Fitting an antibody to a bacterial DUF7508 domain

How does an antibody grip a surface where greasy side chains lie beside acidic ones and exposed backbone? The nonpolar parts need covering, while any polar group stripped of water needs a new hydrogen-bond partner. That is the problem posed by a stretch of helix and loop on the target, a bacterial DUF7508 domain-containing protein.

The target sequence is MSIRLDKEWSPLSDSERLPAQLGVFELGDHRGQILQVGYAGGRSQFGLRGAVAEAAQGLAAADRFRVEVTTAYLTRYRELLMAYVEDHGALPPANAPEPSLGRLTRG

The starting antibody Fv is VH: QVQLVQSGAEVKKPGASVKVSCKAFGYTSDNYVIHWVRQAPGQGLEWVGWIAPVLGMTRYAQKFQGRVTMTRDTSISTAYMELSRLRSDDTAVYYCARVEVVPLVPVLLYWGQGTMVTVSS VL: DIQMTQSPSSVSASVGDRVTIACQASQSIGTSLNWYQQRPGKAPQLLIYKASSLLSGVPSRFSGSGSGTDFTLTINSLQPEDFATYYCQQSYTSVRTFGGGTKLEIK

Structure prediction before any mutation:
Amino acid sequence: MSIRLDKEWSPLSDSERLPAQLGVFELGDHRGQILQVGYAGGRSQFGLRGAVAEAAQGLAAADRFRVEVTTAYLTRYRELLMAYVEDHGALPPANAPEPSLGRLTRG
Amino acid sequence: QVQLVQSGAEVKKPGASVKVSCKAFGYTSDNYVIHWVRQAPGQGLEWVGWIAPVLGMTRYAQKFQGRVTMTRDTSISTAYMELSRLRSDDTAVYYCARVEVVPLVPVLLYWGQGTMVTVSS
Amino acid sequence: DIQMTQSPSSVSASVGDRVTIACQASQSIGTSLNWYQQRPGKAPQLLIYKASSLLSGVPSRFSGSGSGTDFTLTINSLQPEDFATYYCQQSYTSVRTFGGGTKLEIK
Repeated sequence: MSIRLDKEWSPLSDSERLPAQLGVFELGDHRGQILQVGYAGGRSQFGLRGAVAEAAQGLAAADRFRVEVTTAYLTRYRELLMAYVEDHGALPPANAPEPSLGRLTRG
Repeated sequence: QVQLVQSGAEVKKPGASVKVSCKAFGYTSDNYVIHWVRQAPGQGLEWVGWIAPVLGMTRYAQKFQGRVTMTRDTSISTAYMELSRLRSDDTAVYYCARVEVVPLVPVLLYWGQGTMVTVSS
Repeated sequence: DIQMTQSPSSVSASVGDRVTIACQASQSIGTSLNWYQQRPGKAPQLLIYKASSLLSGVPSRFSGSGSGTDFTLTINSLQPEDFATYYCQQSYTSVRTFGGGTKLEIK
């Protein structure tokens, strides 16, 4: 059993049809390279639909997405980050370190 | 504008351990990956391993498995590399390097000044 | 592990010369190759990432090319400050393997 999100990518234009549910997501570029791992938790307006839309708005290279609906979104979020770090020795580009001086954190 | 400052040079006997520190200064967060790379005198660069912010995940080069431990203390923005059962061929400069993103590509951008570890009897 | 073979191990050249340094990977790494410059007594500094992209601030006389297994670093019109050792480094896997280095001696 893989902890990876081994689903087919969907074009970013389909994200407006996402359910307003809790879960995790990955954003990818046009080559299918993961740009960001994120989640929609209890503070996410409109669930996955809102979270994916917000993340994509801030990331011009974003071309596609994939999601997993789950109430265990924090555990799954960490698992997806672990898998990415195992593969790359780095965080995903849009999960890269934020300054300690007041910058808003992305989920 | 991030600076990495490493601990000072060490002289050790064979069989001892050494712990090198790497403290980050400037605009920094706890959410970064640190790689460690060493260089024996007159030799090339050799990758030792990395430590990541996600649950303190580590990965070490096979030749160091069982002898190296990488840790971090986020309260003081410091990463550590400890190498045990030292041998004379562990004599090298040990560098820490921080992963940063340059247009969507993670690279080893910020490097510490290096820590000379000399192992001699 | 992916092995990186650099050639030549050293080169002696005059100011104004064109110098080419080769790097070969033991398996295809796409464009996941970086080039570093290391001056005597200093930490390595990144010059080129993703095979051919110059880091901001690197002089335009430096260029990189290649994909797959064969890569080159070219210095057009060599300058005195280019005296250094140059390393290639694969970033295809989380294990960051370096080439053996090329020492460039001026004159």

Every structure and every effect on binding here is a computational prediction, not a measurement. Numbering runs sequentially along each chain rather than by an antibody scheme. Antibody residues are marked VH or VL, and unmarked residues belong to the target.

In the starting model, CDR-H2 lies against the helix bearing Met82, Val85 and Glu86, CDR-L3 meets the end of that helix, and CDR-H1 and CDR-H3 cover the stretch that follows. Each mutant is made from, and compared with, the best design so far, called the incumbent.

Methionine in place of VH Asn31 leaves the predicted hold on the target far looser. In CDR-H1, the asparagine rests against Leu91 and hydrogen bonds to the backbone of Asn95. Methionine is longer and has no amide, so it may fit this spot poorly, but the mutant yields no reliable bound structure to confirm that.

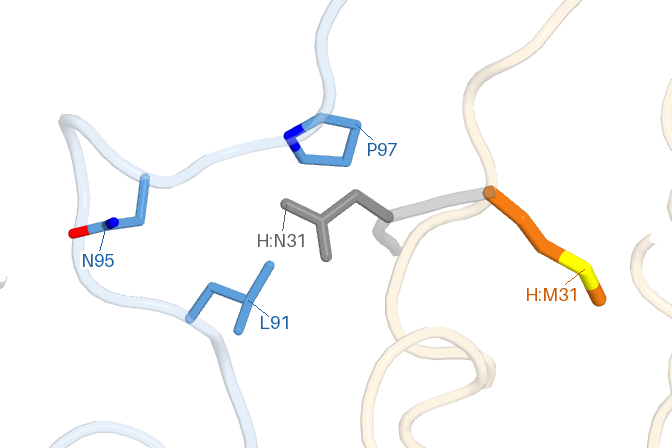
Methionine in place of VH Asn31 is laid onto the earlier pose, with the old side chain gray, the new one orange and target Leu91, Asn95 and Pro97 blue. In every panel, a dashed line is a polar contact in that particular model; the text follows the consensus of the predictions, so the two can differ.

With phenylalanine in place of VH Tyr27 and valine in place of VL Tyr92, the antibody is expected to bind about as tightly as before. VH position 27 loses its contact with Leu101, while VL position 92 only grazes Asp87 either way. Elsewhere, VH Val33 gains Gly89 and VH Leu55 gains Arg78 as VH Asn31 leaves Leu91. These shifts may cancel, and the incumbent stays.

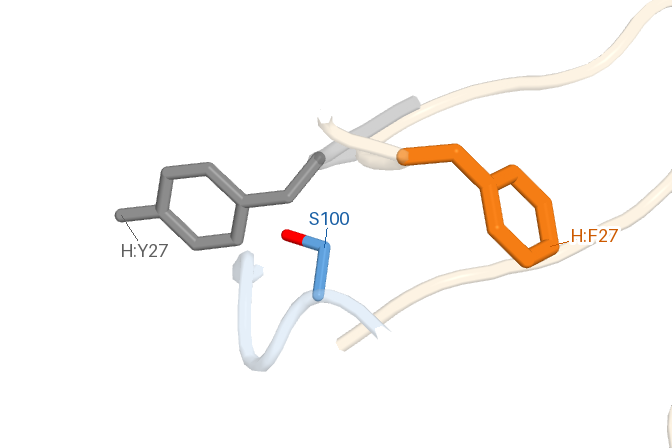
Phenylalanine in place of VH Tyr27 is shown near target Ser100, with the old binder laid onto the new pose.

Leucine in place of VH Val101 seems to diminish computed affinity greatly. This CDR-H3 valine sits against Pro93 and Ala96, whereas the mutant cannot be placed on the target with confidence. Both side chains are nonpolar, which suggests a problem of size or shape.

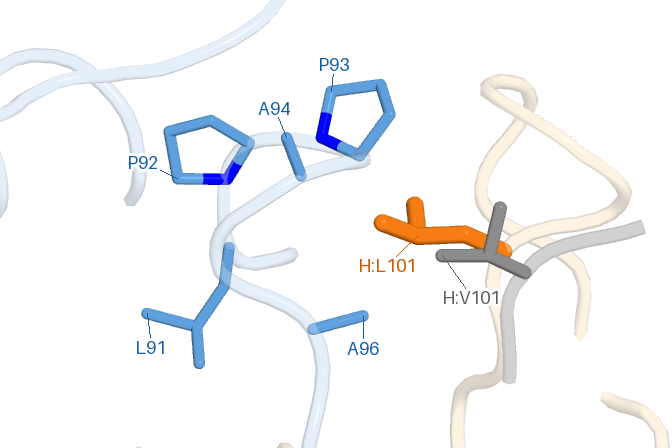
Leucine in place of VH Val101 is laid onto the earlier pose beside target Leu91, Pro93 and Ala96.

For the mutant with lysine in place of both VL Tyr92 and VL Ser94, predicted binding strength shrinks sharply. The tyrosine hardly reaches Asp87, but the CDR-L3 serine hydrogen bonds to the backbones of Glu86 and Asp87 and touches His88. No dependable complex emerges with the lysines. Nearby acids evidently do not guarantee a welcome for positive charge, though neither substitution can be blamed alone.

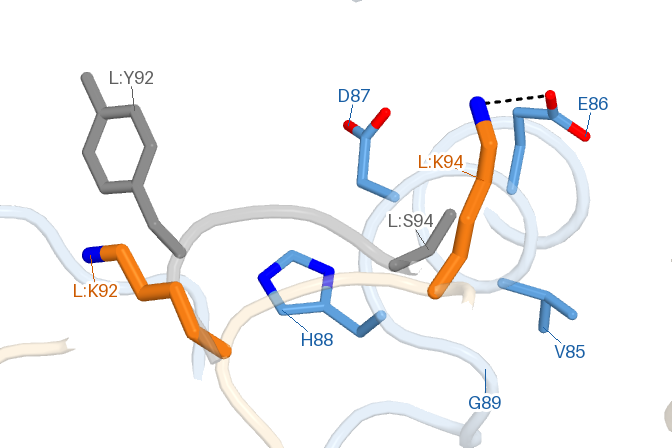
Lysines in place of VL Tyr92 and VL Ser94 appear with target Glu86, Asp87 and His88.

With aspartate in place of VH Asn31, modelled recognition of the target is far poorer. Aspartate keeps the shape that lay against Leu91 and Asn95, but trades a neutral amide for a charge. That charge may be costly beside a leucine and backbone carbonyls, although the mutant's pose is too uncertain to tell.

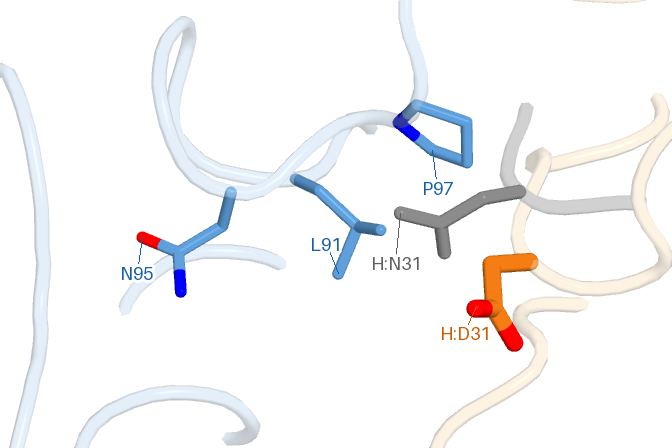
Aspartate in place of VH Asn31 appears with target Leu91, Asn95 and Pro97.

Asparagine in place of VH Pro103 makes the predicted hold tighter. Neither residue keeps a steady contact with the target, so contacts do not explain the gain. Proline restricts the backbone, and removing it may let CDR-H3 settle more comfortably. This mutant becomes the incumbent.

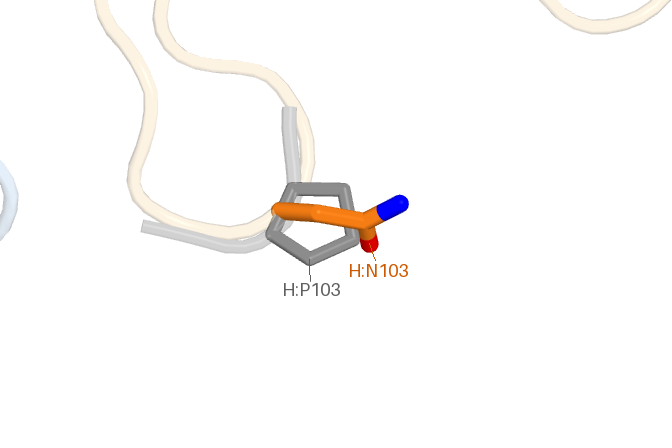
Asparagine in place of VH Pro103 is shown with no target residue close enough to draw.

With serine in place of VH Trp50, the antibody is expected to bind far less tightly. The broad indole ring in CDR-H2 spans Val85, Glu86 and Gly89, where the target helix gives way to loop. The mutant has no trustworthy pose, probably because serine is too small to cover that surface.

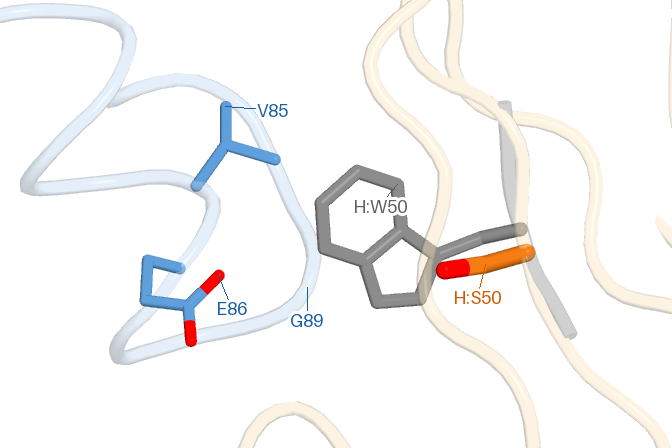
Serine in place of VH Trp50 appears with target Val85, Glu86 and Gly89.

Methionine in place of VH Pro53 seems to enhance predicted affinity. The proline touches Leu91, yet the methionine finds no lasting partner. Instead, VH Val54 releases Leu81 and Met82, VH Leu55 gains Leu81 and Val85, and VH Tyr27 gains Pro97. The benefit may therefore come from reseating CDR-H2 on the helix, an example of how a substitution can act through its neighbours. It is carried forward.

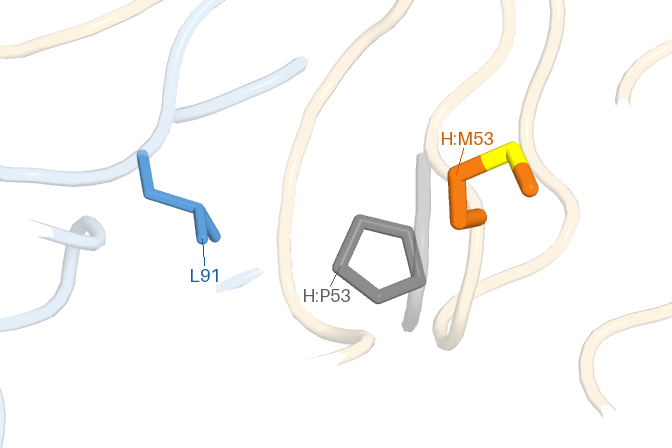
Methionine in place of VH Pro53 appears with target Leu91.

For isoleucine in place of VH Thr28, computed binding strength persists at about the same level. The threonine has no steady partner at this stage, while the isoleucine reaches from CDR-H1 to Thr105. An added contact need not bring an advantage, and the substitution is not kept.

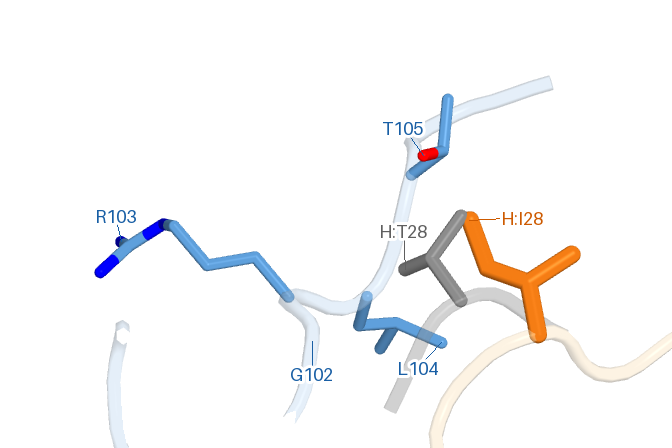
Isoleucine in place of VH Thr28 appears with target Gly102, Arg103, Leu104 and Thr105.

With asparagine in place of VH Arg98 and glycine in place of VH Glu100, predicted recognition is better. Of the old CDR-H3 residues, the arginine only skims Pro97 and the glutamate skims Pro97, Glu98 and Pro99. Their replacements make no steady contact, but VH Val2 now meets Pro99, and backbone-to-backbone hydrogen bonds join VH Gly26 to Ser100 and VH Thr28 to Glu98. Removing long, charged side chains plausibly lets this target loop lie along CDR-H1. The two substitutions cannot be credited separately, and both enter the incumbent.

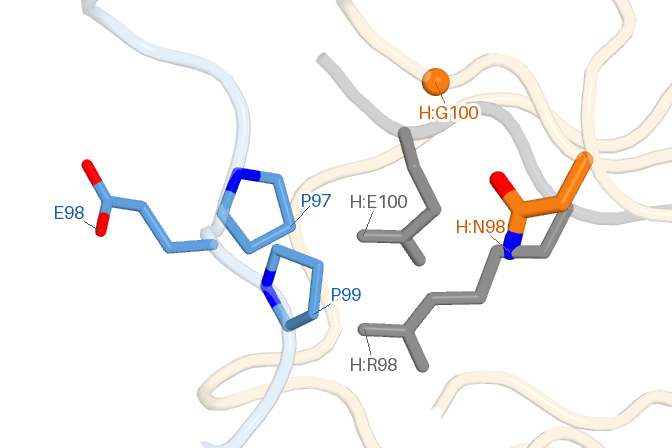
Asparagine in place of VH Arg98 and glycine in place of VH Glu100 appear with target Pro97, Glu98 and Pro99.

Glutamate in place of VH Gly26, together with aspartate in place of VL Ser94, leaves the modelled hold looser. The glutamate loses the glycine's hydrogen bonds to Ser100. The aspartate keeps the contacts with Asp87 and His88 but drops the bond to the Glu86 backbone, perhaps because a carboxylate cannot donate a hydrogen as a hydroxyl can. Either loss could matter.

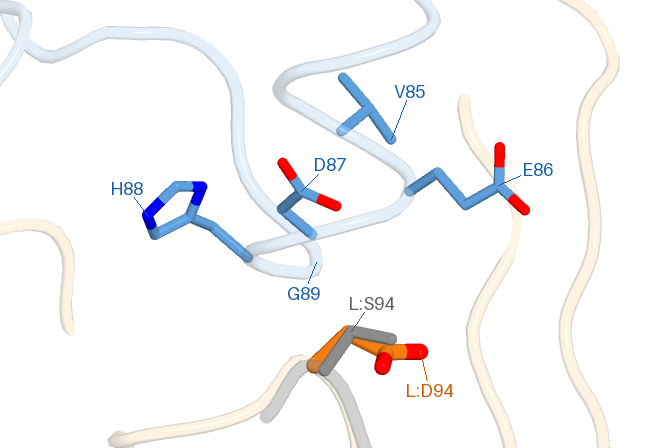
Aspartate in place of VL Ser94 appears with target Glu86, Asp87 and His88.

Given valine in place of VH Asn31 and isoleucine in place of VH Leu55, the antibody is predicted to bind much less tightly. The valine still touches Leu91. The leucine lies across Arg78, Leu81, Met82 and Val85 and bonds to Arg78 through its backbone, whereas isoleucine retains only Leu81 and Met82. VH Met57 also loses Val85. Branching close to the backbone may spoil the fit on the helix, though the valine could share the blame.

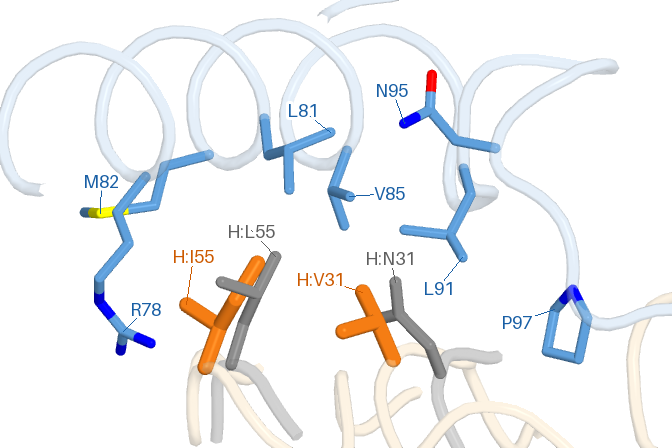
Valine in place of VH Asn31 and isoleucine in place of VH Leu55 appear with target Arg78, Leu81, Met82, Val85 and Leu91.

Lysine in place of VH Val101, with valine in place of VH Leu104, appears to diminish computed affinity. Both positions still touch Pro93, and the lysine adds hydrogen bonds to the backbones of Pro93 and Ala96 and a salt bridge to Glu98. The contacts alone do not explain the decline. Taking water from a lysine may cost more than those bonds repay, or the shorter valine may cover Pro93 less well.

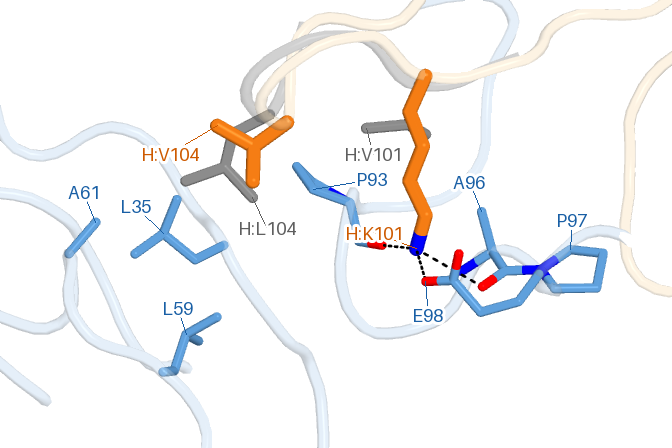
Lysine in place of VH Val101 and valine in place of VH Leu104 appear with target Pro93, Ala96 and Glu98.

For alanine in place of VH Asn31, predicted binding strength holds roughly steady. In this incumbent the asparagine rests on Leu91 without its original bond to Asn95, and alanine merely brushes Leu91, Ala96 and Pro97. The amide thus seems dispensable here. Methionine and aspartate may have suffered from added length and charge, although they were tried in an earlier background. The incumbent keeps its asparagine.

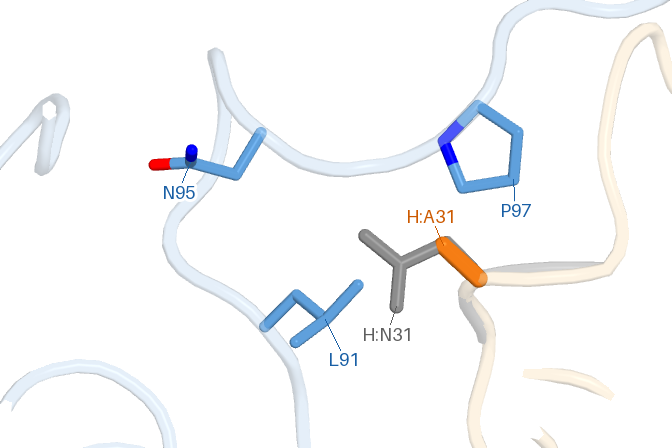
Alanine in place of VH Asn31 appears with target Leu91, Asn95 and Pro97.

With serine in place of VL Gly30, modelled recognition is essentially intact. Neither residue at this CDR-L1 position engages the target consistently. VH Tyr27 picks up Pro99 without evident benefit, and the serine is not carried forward.

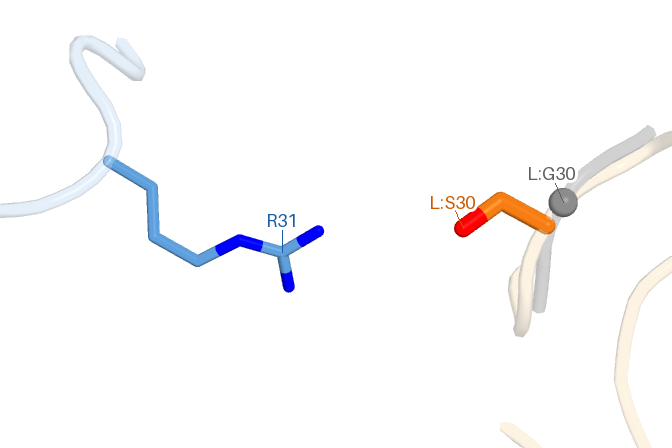
Serine in place of VL Gly30 appears with target Arg31.

Asparagine in place of VL Ser94 and lysine in place of VL Arg96 loosen the predicted hold. The lysine preserves the arginine's hydrogen bond to the His88 backbone. The asparagine still bonds to Glu86 and lies against Glu86, Asp87 and His88, but the backbone-to-backbone bond with Asp87 is gone. Although VH Leu104 gains Leu59, the pair may disturb the fit of CDR-L3 at the end of the helix.

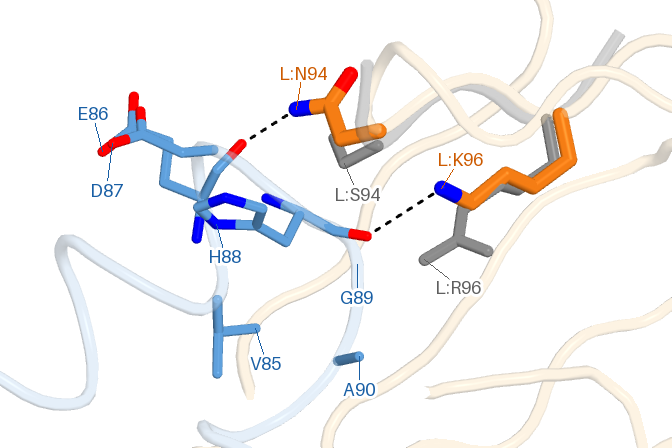
Asparagine in place of VL Ser94 and lysine in place of VL Arg96 appear with target Glu86, Asp87 and His88.

With asparagine in place of VH Val33, the antibody is expected to bind less tightly. The CDR-H1 valine covers Gly89 and Ala90. Asparagine stays on Gly89 and hydrogen bonds to its backbone, but gives up Ala90. Nonpolar cover seems to be worth more here than an extra polar bond.

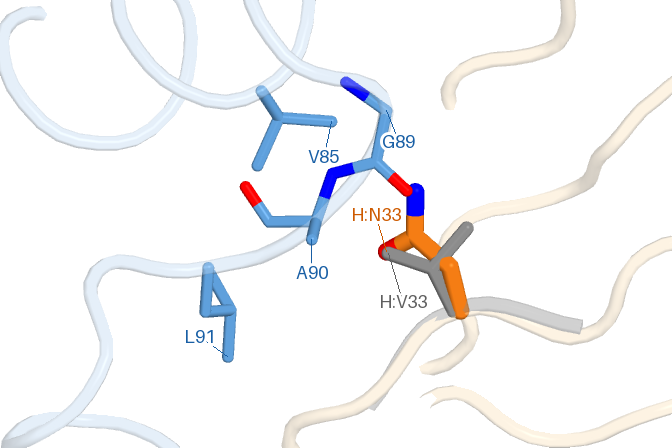
Asparagine in place of VH Val33 appears with target Gly89 and Ala90.

Methionine in place of both VH Leu55 and VH Arg59 seems to diminish predicted affinity severely. VH position 55 keeps Leu81, Met82 and Val85 but loses both its packing and its hydrogen bond with Arg78. The arginine, salt-bridged to Glu86 at the start, by now only grazes it, as does its replacement. VH Met57 also loses Val85, and VL Lys50 comes near the like-charged Arg31. The losses on the helix echo those seen with isoleucine at VH position 55, hinting that leucine's shape matters, though neither mutant isolates it.

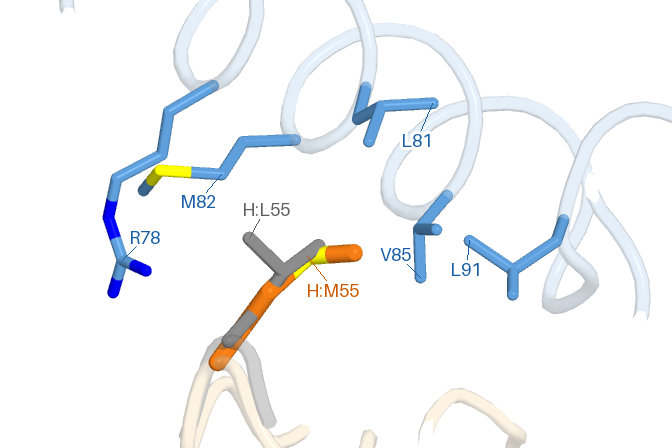
Methionine in place of VH Leu55 appears with target Arg78, Leu81, Met82 and Val85.

The best design overall carries methionine in place of VH Pro53, asparagine in place of VH Arg98, glycine in place of VH Glu100 and asparagine in place of VH Pro103. Its interface is modelled with confidence, and it is predicted to bind far better than the start.

Its sequence is VH: QVQLVQSGAEVKKPGASVKVSCKAFGYTSDNYVIHWVRQAPGQGLEWVGWIAMVLGMTRYAQKFQGRVTMTRDTSISTAYMELSRLRSDDTAVYYCANVGVVNLVPVLLYWGQGTMVTVSS VL: DIQMTQSPSSVSASVGDRVTIACQASQSIGTSLNWYQQRPGKAPQLLIYKASSLLSGVPSRFSGSGSGTDFTLTINSLQPEDFATYYCQQSYTSVRTFGGGTKLEIK

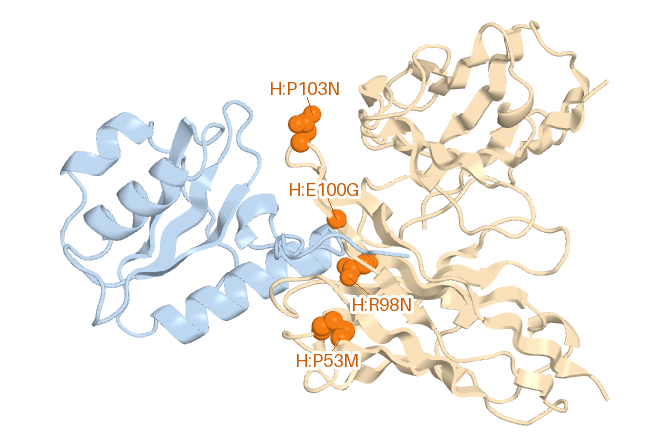
The final complex shows the target in pale blue and the binder in pale orange, with side chains that differ from the start as orange spheres.

Against this target, the predictions favor nonpolar cover combined with hydrogen bonds to exposed backbone. The helix from Arg78 to Glu86 takes a large aromatic at VH Trp50, alongside VH Leu55 and VH Met57. The stretch from Gly89 to Pro93 suits compact nonpolar residues, notably VH Val33 and VH Val101, supported by VH Val99, VH Leu104 and VH Pro106, with a small neutral residue such as asparagine or alanine at VH position 31. VL Ser94, VL Arg96 and VH His35 bond to the backbone from Glu86 to Gly89, while VH Gly26 and VH Thr28 pair with Ser100 and Glu98.

The favored substitutions make no steady target contact themselves, and appear to help the loops settle by replacing prolines at VH positions 53 and 103 and by putting smaller, neutral residues at VH positions 98 and 100 together. The predictions argue against shrinking VH Trp50, enlarging VH Val101, making VH Val33 polar, or putting length or negative charge at VH position 31. On the less direct evidence of paired substitutions, they also discourage reshaping VH Leu55 or replacing VL Ser94.